Researcher: The target is a transcription factor zinc-finger domain-containing protein from Gammaproteobacteria: MQCPKCLSDMTVIDYQGIEIDRCSDCFGMFFDHLEKEDLKALEGADSIDIGDEFVGARFNEILDVPCPKCNVKMDHVLHKEPFEIKFESCPQCHGAYFDAGEFRDYMEEEIFDQFQDIVRHIE

The starting binder is this nanobody, numbered sequentially along its chain: QVQLVESGGGLVQAGGTLKLSCAASGSISSMYAMAWYRQAPGKQRELVASIFRNGNTYYADSVKGRFTISKDNAENTLYLRMNSLKPEDTAVYYCKAFEWRGDRLQAYWGQGTQVTVSS

Predicted starting complex, target first:
């Protein structure tokens, strides 16, 4: 599986029974299937989203991002209020891609309820 | 449908400089991304550097600060300037382009150019 942002290989990480693909270079992450129950199981987001948020931010401006699984264009999910939440969502497989640091930020206590609600609506 | 032809490889002394070129048979201005990969004998092919449509670039840690990726949209050519070359940079270097064809991403590879860095 090839990272759609930095074009390096992605490696599979198994965290608490959830498989995550993470880019070996930029550390962006693809969740093949992301549901509300998966978010509850990922309390240790700092242990999986290990990338540099400044590196991740450089990729935020890349548009028309391909799904690493399906090779179709992903939907850019963007919610600005009350907290800014953005990521790519595949309309075909419903996977989600996050630049390094984004998932870690959204799992913060203040943001988490908004994030869960957004994930529920993209199913 | 896009053909890519690499050139500029060869034998160079350690510490030397080479500039690789990748000539495309069509426009590169609308490519999603272009990249250089390399494969040393007995090793997996690895990403060296990438450049996106918006001009953003990314480099593997092993070449950061020594290599520069660039492109010339008018000449439909991708470049890799390699400075401070080391023997471990010895590999076949490949050009790759990524193009949206409708709603599917299509990839094209070049045939490769050999770079050999002597100690």
């Amino acid at each position: 599986m090839q990272c759609p942002k930095c074009l390096s290989d992605m490696t599979v990480i198994d965290y608490q029974g959830i498989e995550i693909d993470r880019c070996s270079d930029c550390f962006g992450m693809f969740f093949d299937h992301l549901e509300k129950e998966d978010l509850k199981a990922l309390e240790g987001a700092d242990s999986i989203d290990i990338g540099d948020e400044f590196v991740g931010a450089r990729f935020n401006e890349i548009l028309d991002v391909p799904c690493p699984k399906c090779n179709v264009k992903m939907d850019h999910v963007l919610h600005k209020e009350p907290f800014e939440i953005k990521f790519e969502s595949c309309p075909q497989c419903h996977g989600a891609y996050f630049d390094a640091g984004e998932f870690r930020d959204y799992m913060e206590e203040e943001i988490f309820d908004q994030f869960q609600d957004i994930v529920r609506h993209i199913e | 449908q896009v053909q890519l032809v690499e050139s500029g490889g060869g034998l160079v002394q350690a510490g030397g400089t080479l500039k690789l070129s990748c000539a495309a048979s069509g426009s590169i201005s609308s490519m999603y991304a272009m990249a250089w990969y390399r494969q040393a004998p007995g090793k997996q092919r690895e990403l060296v550097a990438s450049i996106f449509r918006n001009g953003n670039t990314y480099y593997a840690d092993s070449v950061k600060g020594r290599f520069t990726i660039s492109k010339d949209n008018a000449e439909n050519t991708l470049y890799l300037r390699m400075n401070s070359l080391k023997p471990e940079d010895t590999a076949v270097y490949y050009c790759k382009a990524f193009e949206w064809r409708g709603d599917r991403l299509q990839a094209y590879w070049g045939q490769g150019t050999q770079v050999t860095v002597s100690s």

Modeller: Every structure and binding outcome here is a computational prediction, not a measurement.

Researcher: By your best estimate, does Trp100→Met in the binder strengthen, weaken or preserve binding?

Modeller: Weakens it greatly, by this estimate. Trp100, in CDR3, hydrogen-bonds to the target's Asp64 backbone and lies against Asp64, Pro66, Val72 and Lys73. With methionine, no reliable complex emerges, perhaps because it lacks both the broad ring and its hydrogen-bond donor.

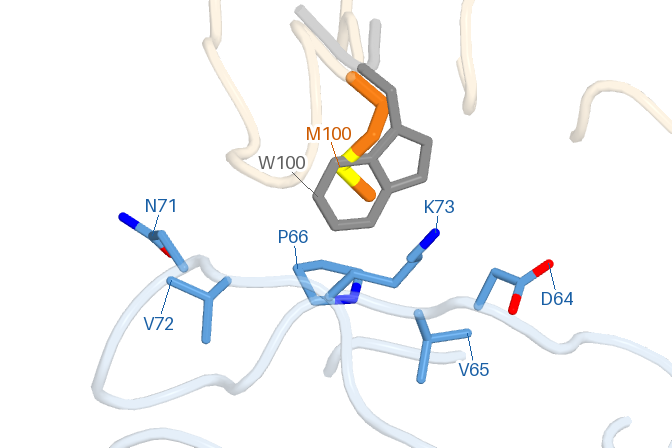
Trp100→Met, with the old side chain gray, the new one orange, and target residues including Asp64, Pro66 and Val72 blue. Here and below, any dashes link polar atoms that lie close in one sampled model; a bond that most other predictions lack is treated as absent in the text.

Researcher: What happens to binding with Tyr58→Leu?

Modeller: It is predicted to weaken. In CDR2, Tyr58 touches the target's Cys6, Asp25 and Phe59. Leucine keeps Cys6 and Phe59 but loses Asp25, though that need not be the cause.

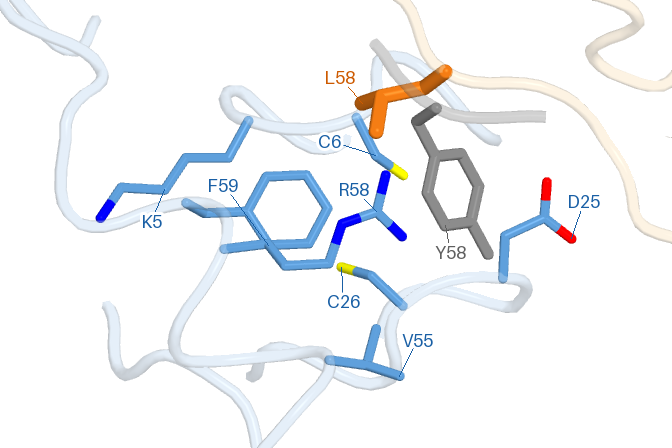
Tyr58→Leu beside target Cys6, Asp25 and Phe59.

Researcher: Say we put in Tyr32→Leu. Gain, loss or no real change?

Modeller: A large predicted loss. This CDR1 tyrosine hydrogen-bonds to the target's Pro4 backbone and rests against Ile62, Val65 and Pro66. Leucine leaves the binder's placement uncertain, suggesting that hydrophobicity alone is insufficient.

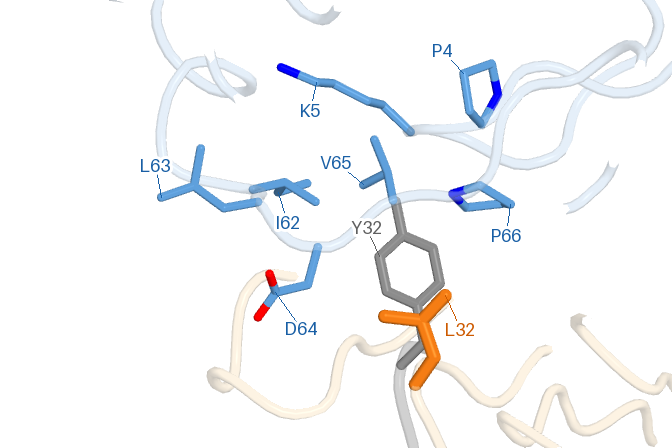
Tyr32→Leu near target Pro4, Ile62, Val65 and Pro66.

Researcher: Is Tyr58→Val worth it?

Modeller: Not for binding; little change is expected. Valine keeps the target's Cys6 and Phe59 and loses Asp25, while binder Leu47 loses target Ser8. The contacts don't explain why it fares better than leucine.

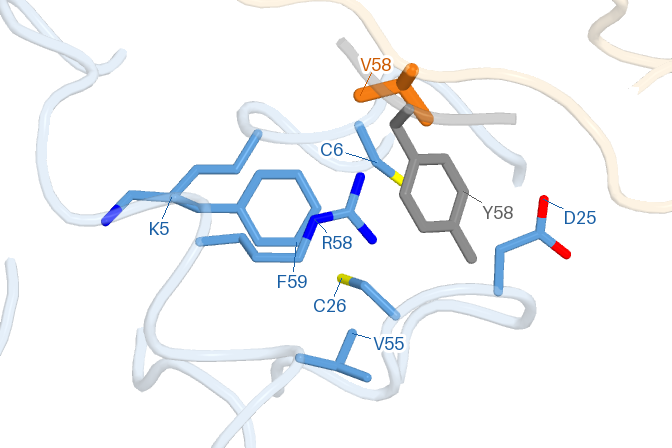
Tyr58→Val beside target Cys6, Asp25 and Phe59.

Researcher: Do Ala33→Phe, Arg53→Ile, Phe98→Gln and Trp100→Tyr together reduce affinity?

Modeller: Yes, predicted affinity falls sharply, with no dependable binding mode. In the incumbent, still the starting design, CDR1's Ala33 grazes target Leu7, CDR3's Phe98 leans on it, and CDR2's Arg53 forms a salt bridge with target Asp64. These change along with the tryptophan, so no single edit can be blamed.

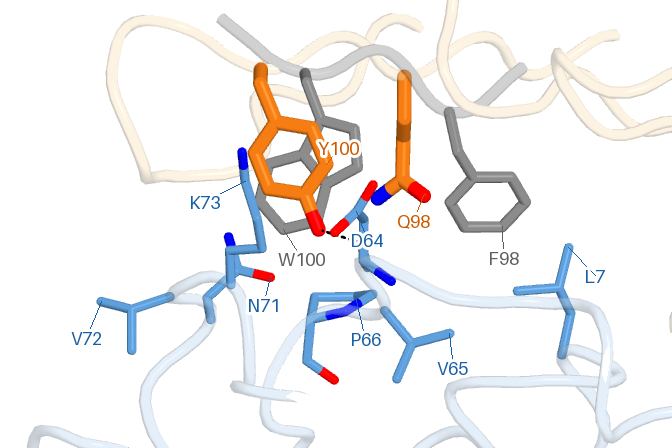
Trp100→Tyr and Phe98→Gln with target Leu7, Asp64, Pro66 and Val72.

Researcher: Is Tyr32→Ala a favourable change?

Modeller: No, it is modelled as strongly unfavourable. The binder finds no convincing position, plausibly because a methyl group can neither cover the target's Ile62, Val65 and Pro66 nor bond to its backbone.

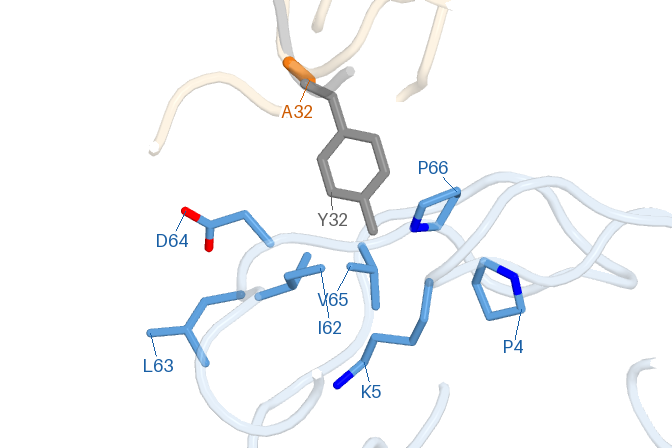
Tyr32→Ala near target Pro4, Ile62, Val65 and Pro66.

Researcher: Does Ser50→Gly strengthen, weaken or preserve binding?

Modeller: Weakens it, by this prediction. Ser50, in CDR2, sits against target Leu7, and with glycine the docking becomes uncertain. Removing the side chain may leave a gap or loosen the strand.

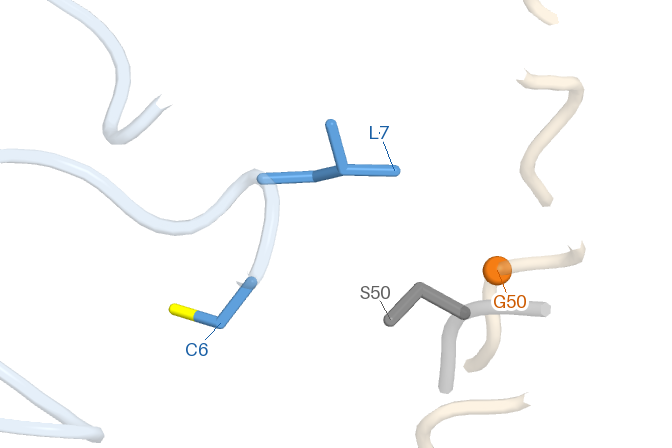
Ser50→Gly beside target Cys6 and Leu7.

Researcher: What happens if we go with Asn56→Asp?

Modeller: Predicted binding is roughly unchanged. This CDR2 asparagine hydrogen-bonds to the target's Arg58 backbone, whereas aspartate only brushes Arg58 and Glu61. That bond seems dispensable, and the starting design stays.

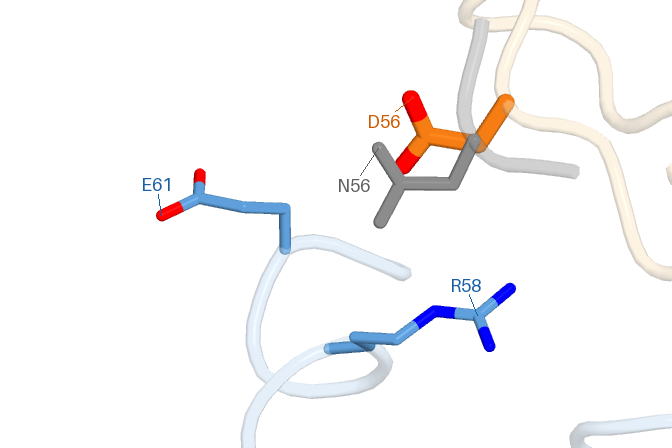
Asn56→Asp beside target Arg58 and Glu61.

Researcher: Say we combine Arg53→Tyr, Phe98→Leu, Asp103→Asn and Arg104→Pro. Gain, loss or no real change?

Modeller: A predicted gain, and all four enter the incumbent. Tyr53 trades the salt bridge to target Asp64 for contact with Ile62 and a hydrogen bond to the Leu63 backbone. Leu98 still meets target Leu7.

In CDR3, positions 103 and 104 go from glancing to closer contact: Asn103 lies against target Val72 and bonds to the Lys73 backbone, while Pro104 rests on target Asn71 and may stiffen the loop.

Elsewhere, binder Phe52 gains target Pro4, but Leu47 loses target Ser8, and hydrogen bonds from binder Tyr37 to the target's Leu7 backbone and from binder Lys96 to target Gln2 disappear. This step cannot apportion credit among the edits.

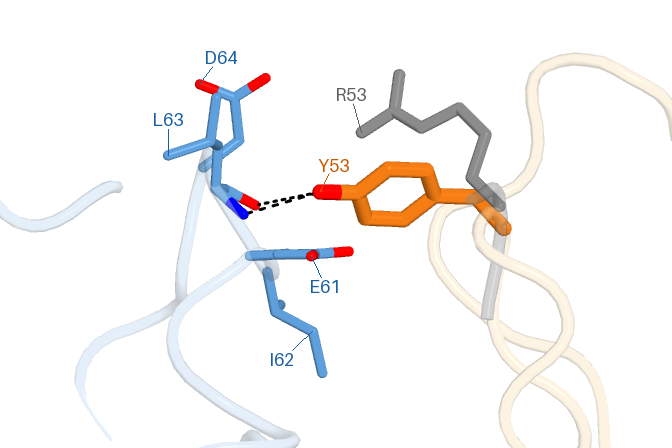
Arg53→Tyr with target Ile62, Leu63 and Asp64.

Researcher: Is Leu105→Ile worth adding?

Modeller: Probably, yes. A gain is predicted, so it joins the incumbent. This CDR3 position keeps its contact with target Pro66 and its backbone-to-backbone hydrogen bond with Asn71, and now also nestles against Asn71. Binder Leu47 regains target Ser8. Branching nearer the backbone may suit this surface.

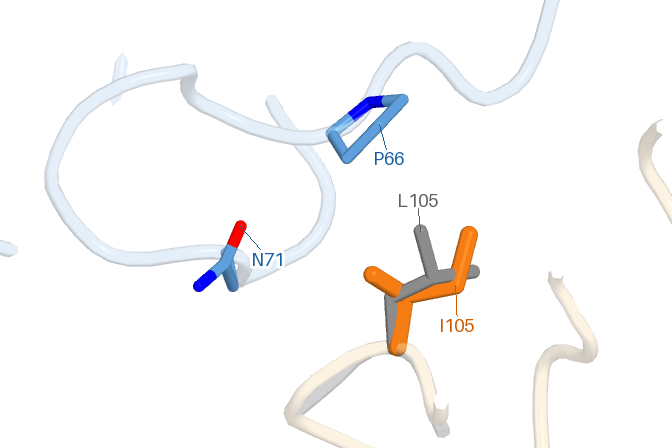
Leu105→Ile beside target Pro66 and Asn71.

Researcher: Do Tyr32→Leu, Tyr53→Asn, Asn56→Asp and Trp100→Gln together reduce affinity?

Modeller: Yes, computed affinity drops steeply. In the current incumbent, Tyr32 bonds to the target backbone at Leu63 and Asp64, Tyr53 at Leu63 and Trp100 at Asp64, while Asn56 bonds to target Glu61. The variant has no trustworthy placement. Losing three aromatic side chains is a plausible cause, though their effects can't be separated.

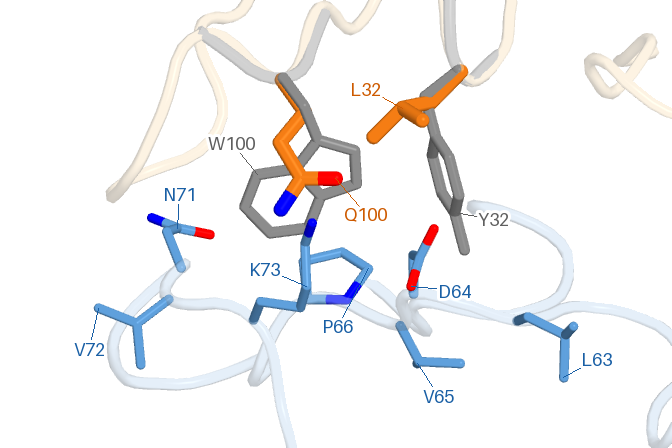
Trp100→Gln and Tyr32→Leu, overlaid on the earlier design's pose, near target Leu63, Asp64 and Pro66.

Researcher: Is Asn103→Gly favourable?

Modeller: No, it is predicted to be very unfavourable, and the complex becomes ill-defined. Glycine has no side chain to offer the target's Val72 and Lys73, and it may also make CDR3 too flexible.

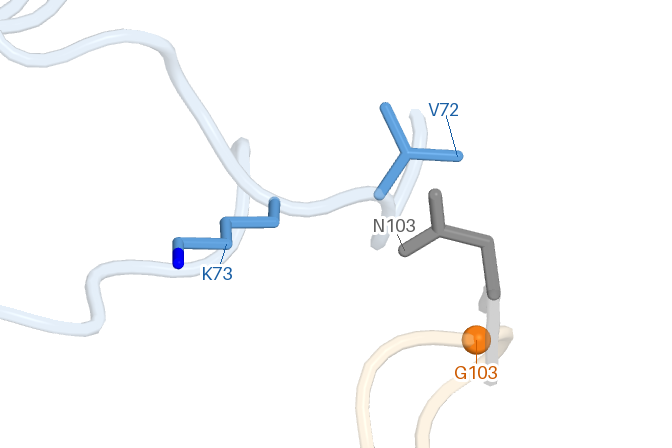
Asn103→Gly beside target Val72 and Lys73.

Researcher: Would Tyr32→Lys strengthen, weaken or preserve binding?

Modeller: Weaken it greatly, by this prediction. Besides its backbone bonds, tyrosine lies against the target's Asp64 and Pro66. Lysine yields no reliable arrangement, so a flexible positive charge apparently cannot replace the ring, even near an aspartate.

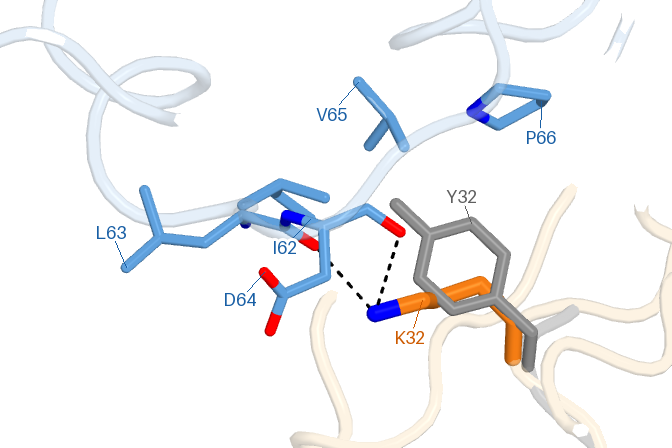
Tyr32→Lys near target Leu63, Asp64 and Pro66.

Researcher: What happens with Tyr53→Phe?

Modeller: Modelled binding gets much weaker. The hydrogen bond to the target's Leu63 backbone vanishes, and the ring merely skims Glu61 and Ile62. Only the hydroxyl is removed, which suggests that its bond matters.

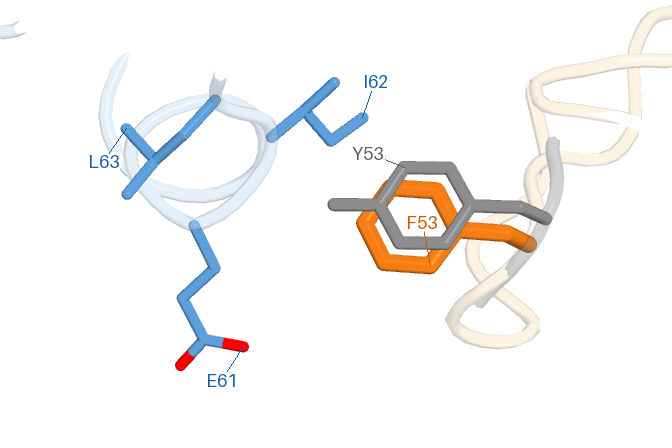
Tyr53→Phe with target Glu61, Ile62 and Leu63.

Researcher: Say we introduce Tyr58→Asp. Gain, loss or no real change?

Modeller: A large predicted loss. Tyrosine's contacts with the target's Cys6, Asp25 and Phe59 give way to an uncertain docking. Repulsion from Asp25, or the cost of burying a charge, could be responsible.

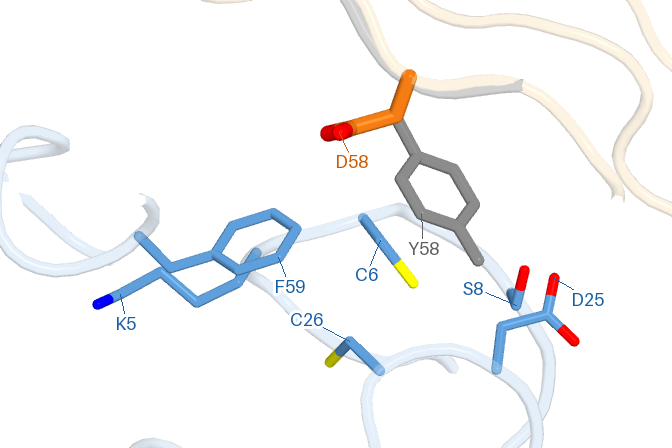
Tyr58→Asp, overlaid on the earlier design's pose, beside target Cys6, Asp25 and Phe59.

Researcher: Is Tyr58→Asn worth it?

Modeller: Probably, yes. Binding is predicted to improve, and the edit is kept. Asparagine retains only target Cys6, so the contacts don't explain the gain. Its similarity in shape to aspartate does suggest that charge is the problem in the previous step.

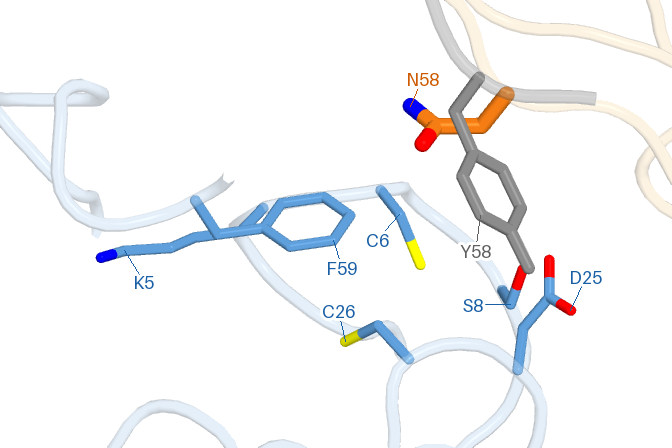
Tyr58→Asn beside target Cys6, Asp25 and Phe59.

Researcher: Do Tyr32→Ile, Ser50→Leu, Leu98→Phe and Ile105→Thr together reduce affinity?

Modeller: Yes, predicted affinity falls a long way, leaving no credible complex. Tyr32's ring and hydroxyl are gone, as is Ser50, which in the incumbent bonds to the target's Cys6 backbone. Positions 50 and 98 both grow beside target Leu7, and threonine offers target Pro66 less nonpolar surface. Any of these could contribute.

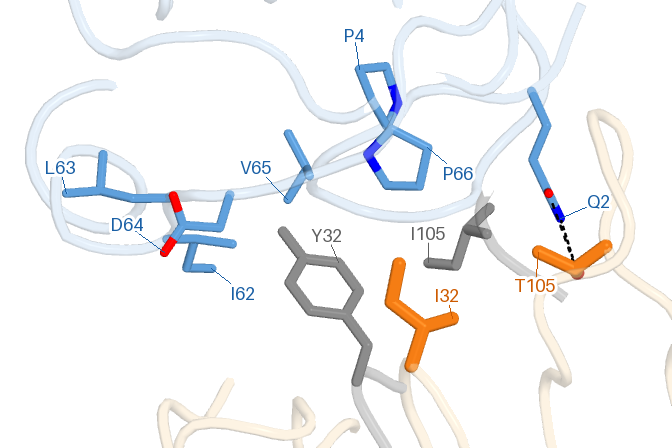
Tyr32→Ile and Ile105→Thr with target Leu63, Asp64, Pro66 and Asn71.

Researcher: Which design is best overall?

Modeller: The incumbent carrying Arg53→Tyr, Tyr58→Asn, Phe98→Leu, Asp103→Asn, Arg104→Pro and Leu105→Ile. It is predicted to bind far better than the start, with a confidently modelled interface.

Its sequence is: QVQLVESGGGLVQAGGTLKLSCAASGSISSMYAMAWYRQAPGKQRELVASIFYNGNTNYADSVKGRFTISKDNAENTLYLRMNSLKPEDTAVYYCKALEWRGNPIQAYWGQGTQVTVSS

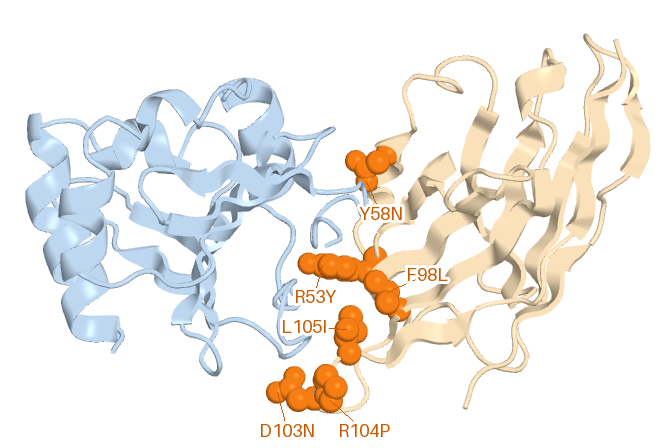
The whole final complex, with the target pale blue, the binder pale orange and side chains that differ from the start as orange spheres.

Researcher: What does this target want from a binder?

Modeller: The predictions favour aromatic side chains that also hydrogen-bond to the target backbone at Leu63 and Asp64: the binder's Tyr32, Tyr53 and Trp100. Along the target's Asn71 to Lys73, they favour a polar Asn103 and a branched, nonpolar Ile105, accompanied by Pro104, whose own contribution is untested.

Around target Leu7, the best design keeps a small Ser50 among the hydrophobic Leu47, Phe52 and Leu98. At binder position 58, neutral asparagine is preferred, while position 56 tolerates aspartate in the starting design.

The predictions argue against replacing the binder's Tyr32 or Trp100, removing the Tyr53 hydroxyl, putting glycine at 50 or 103, and placing leucine or especially aspartate at 58.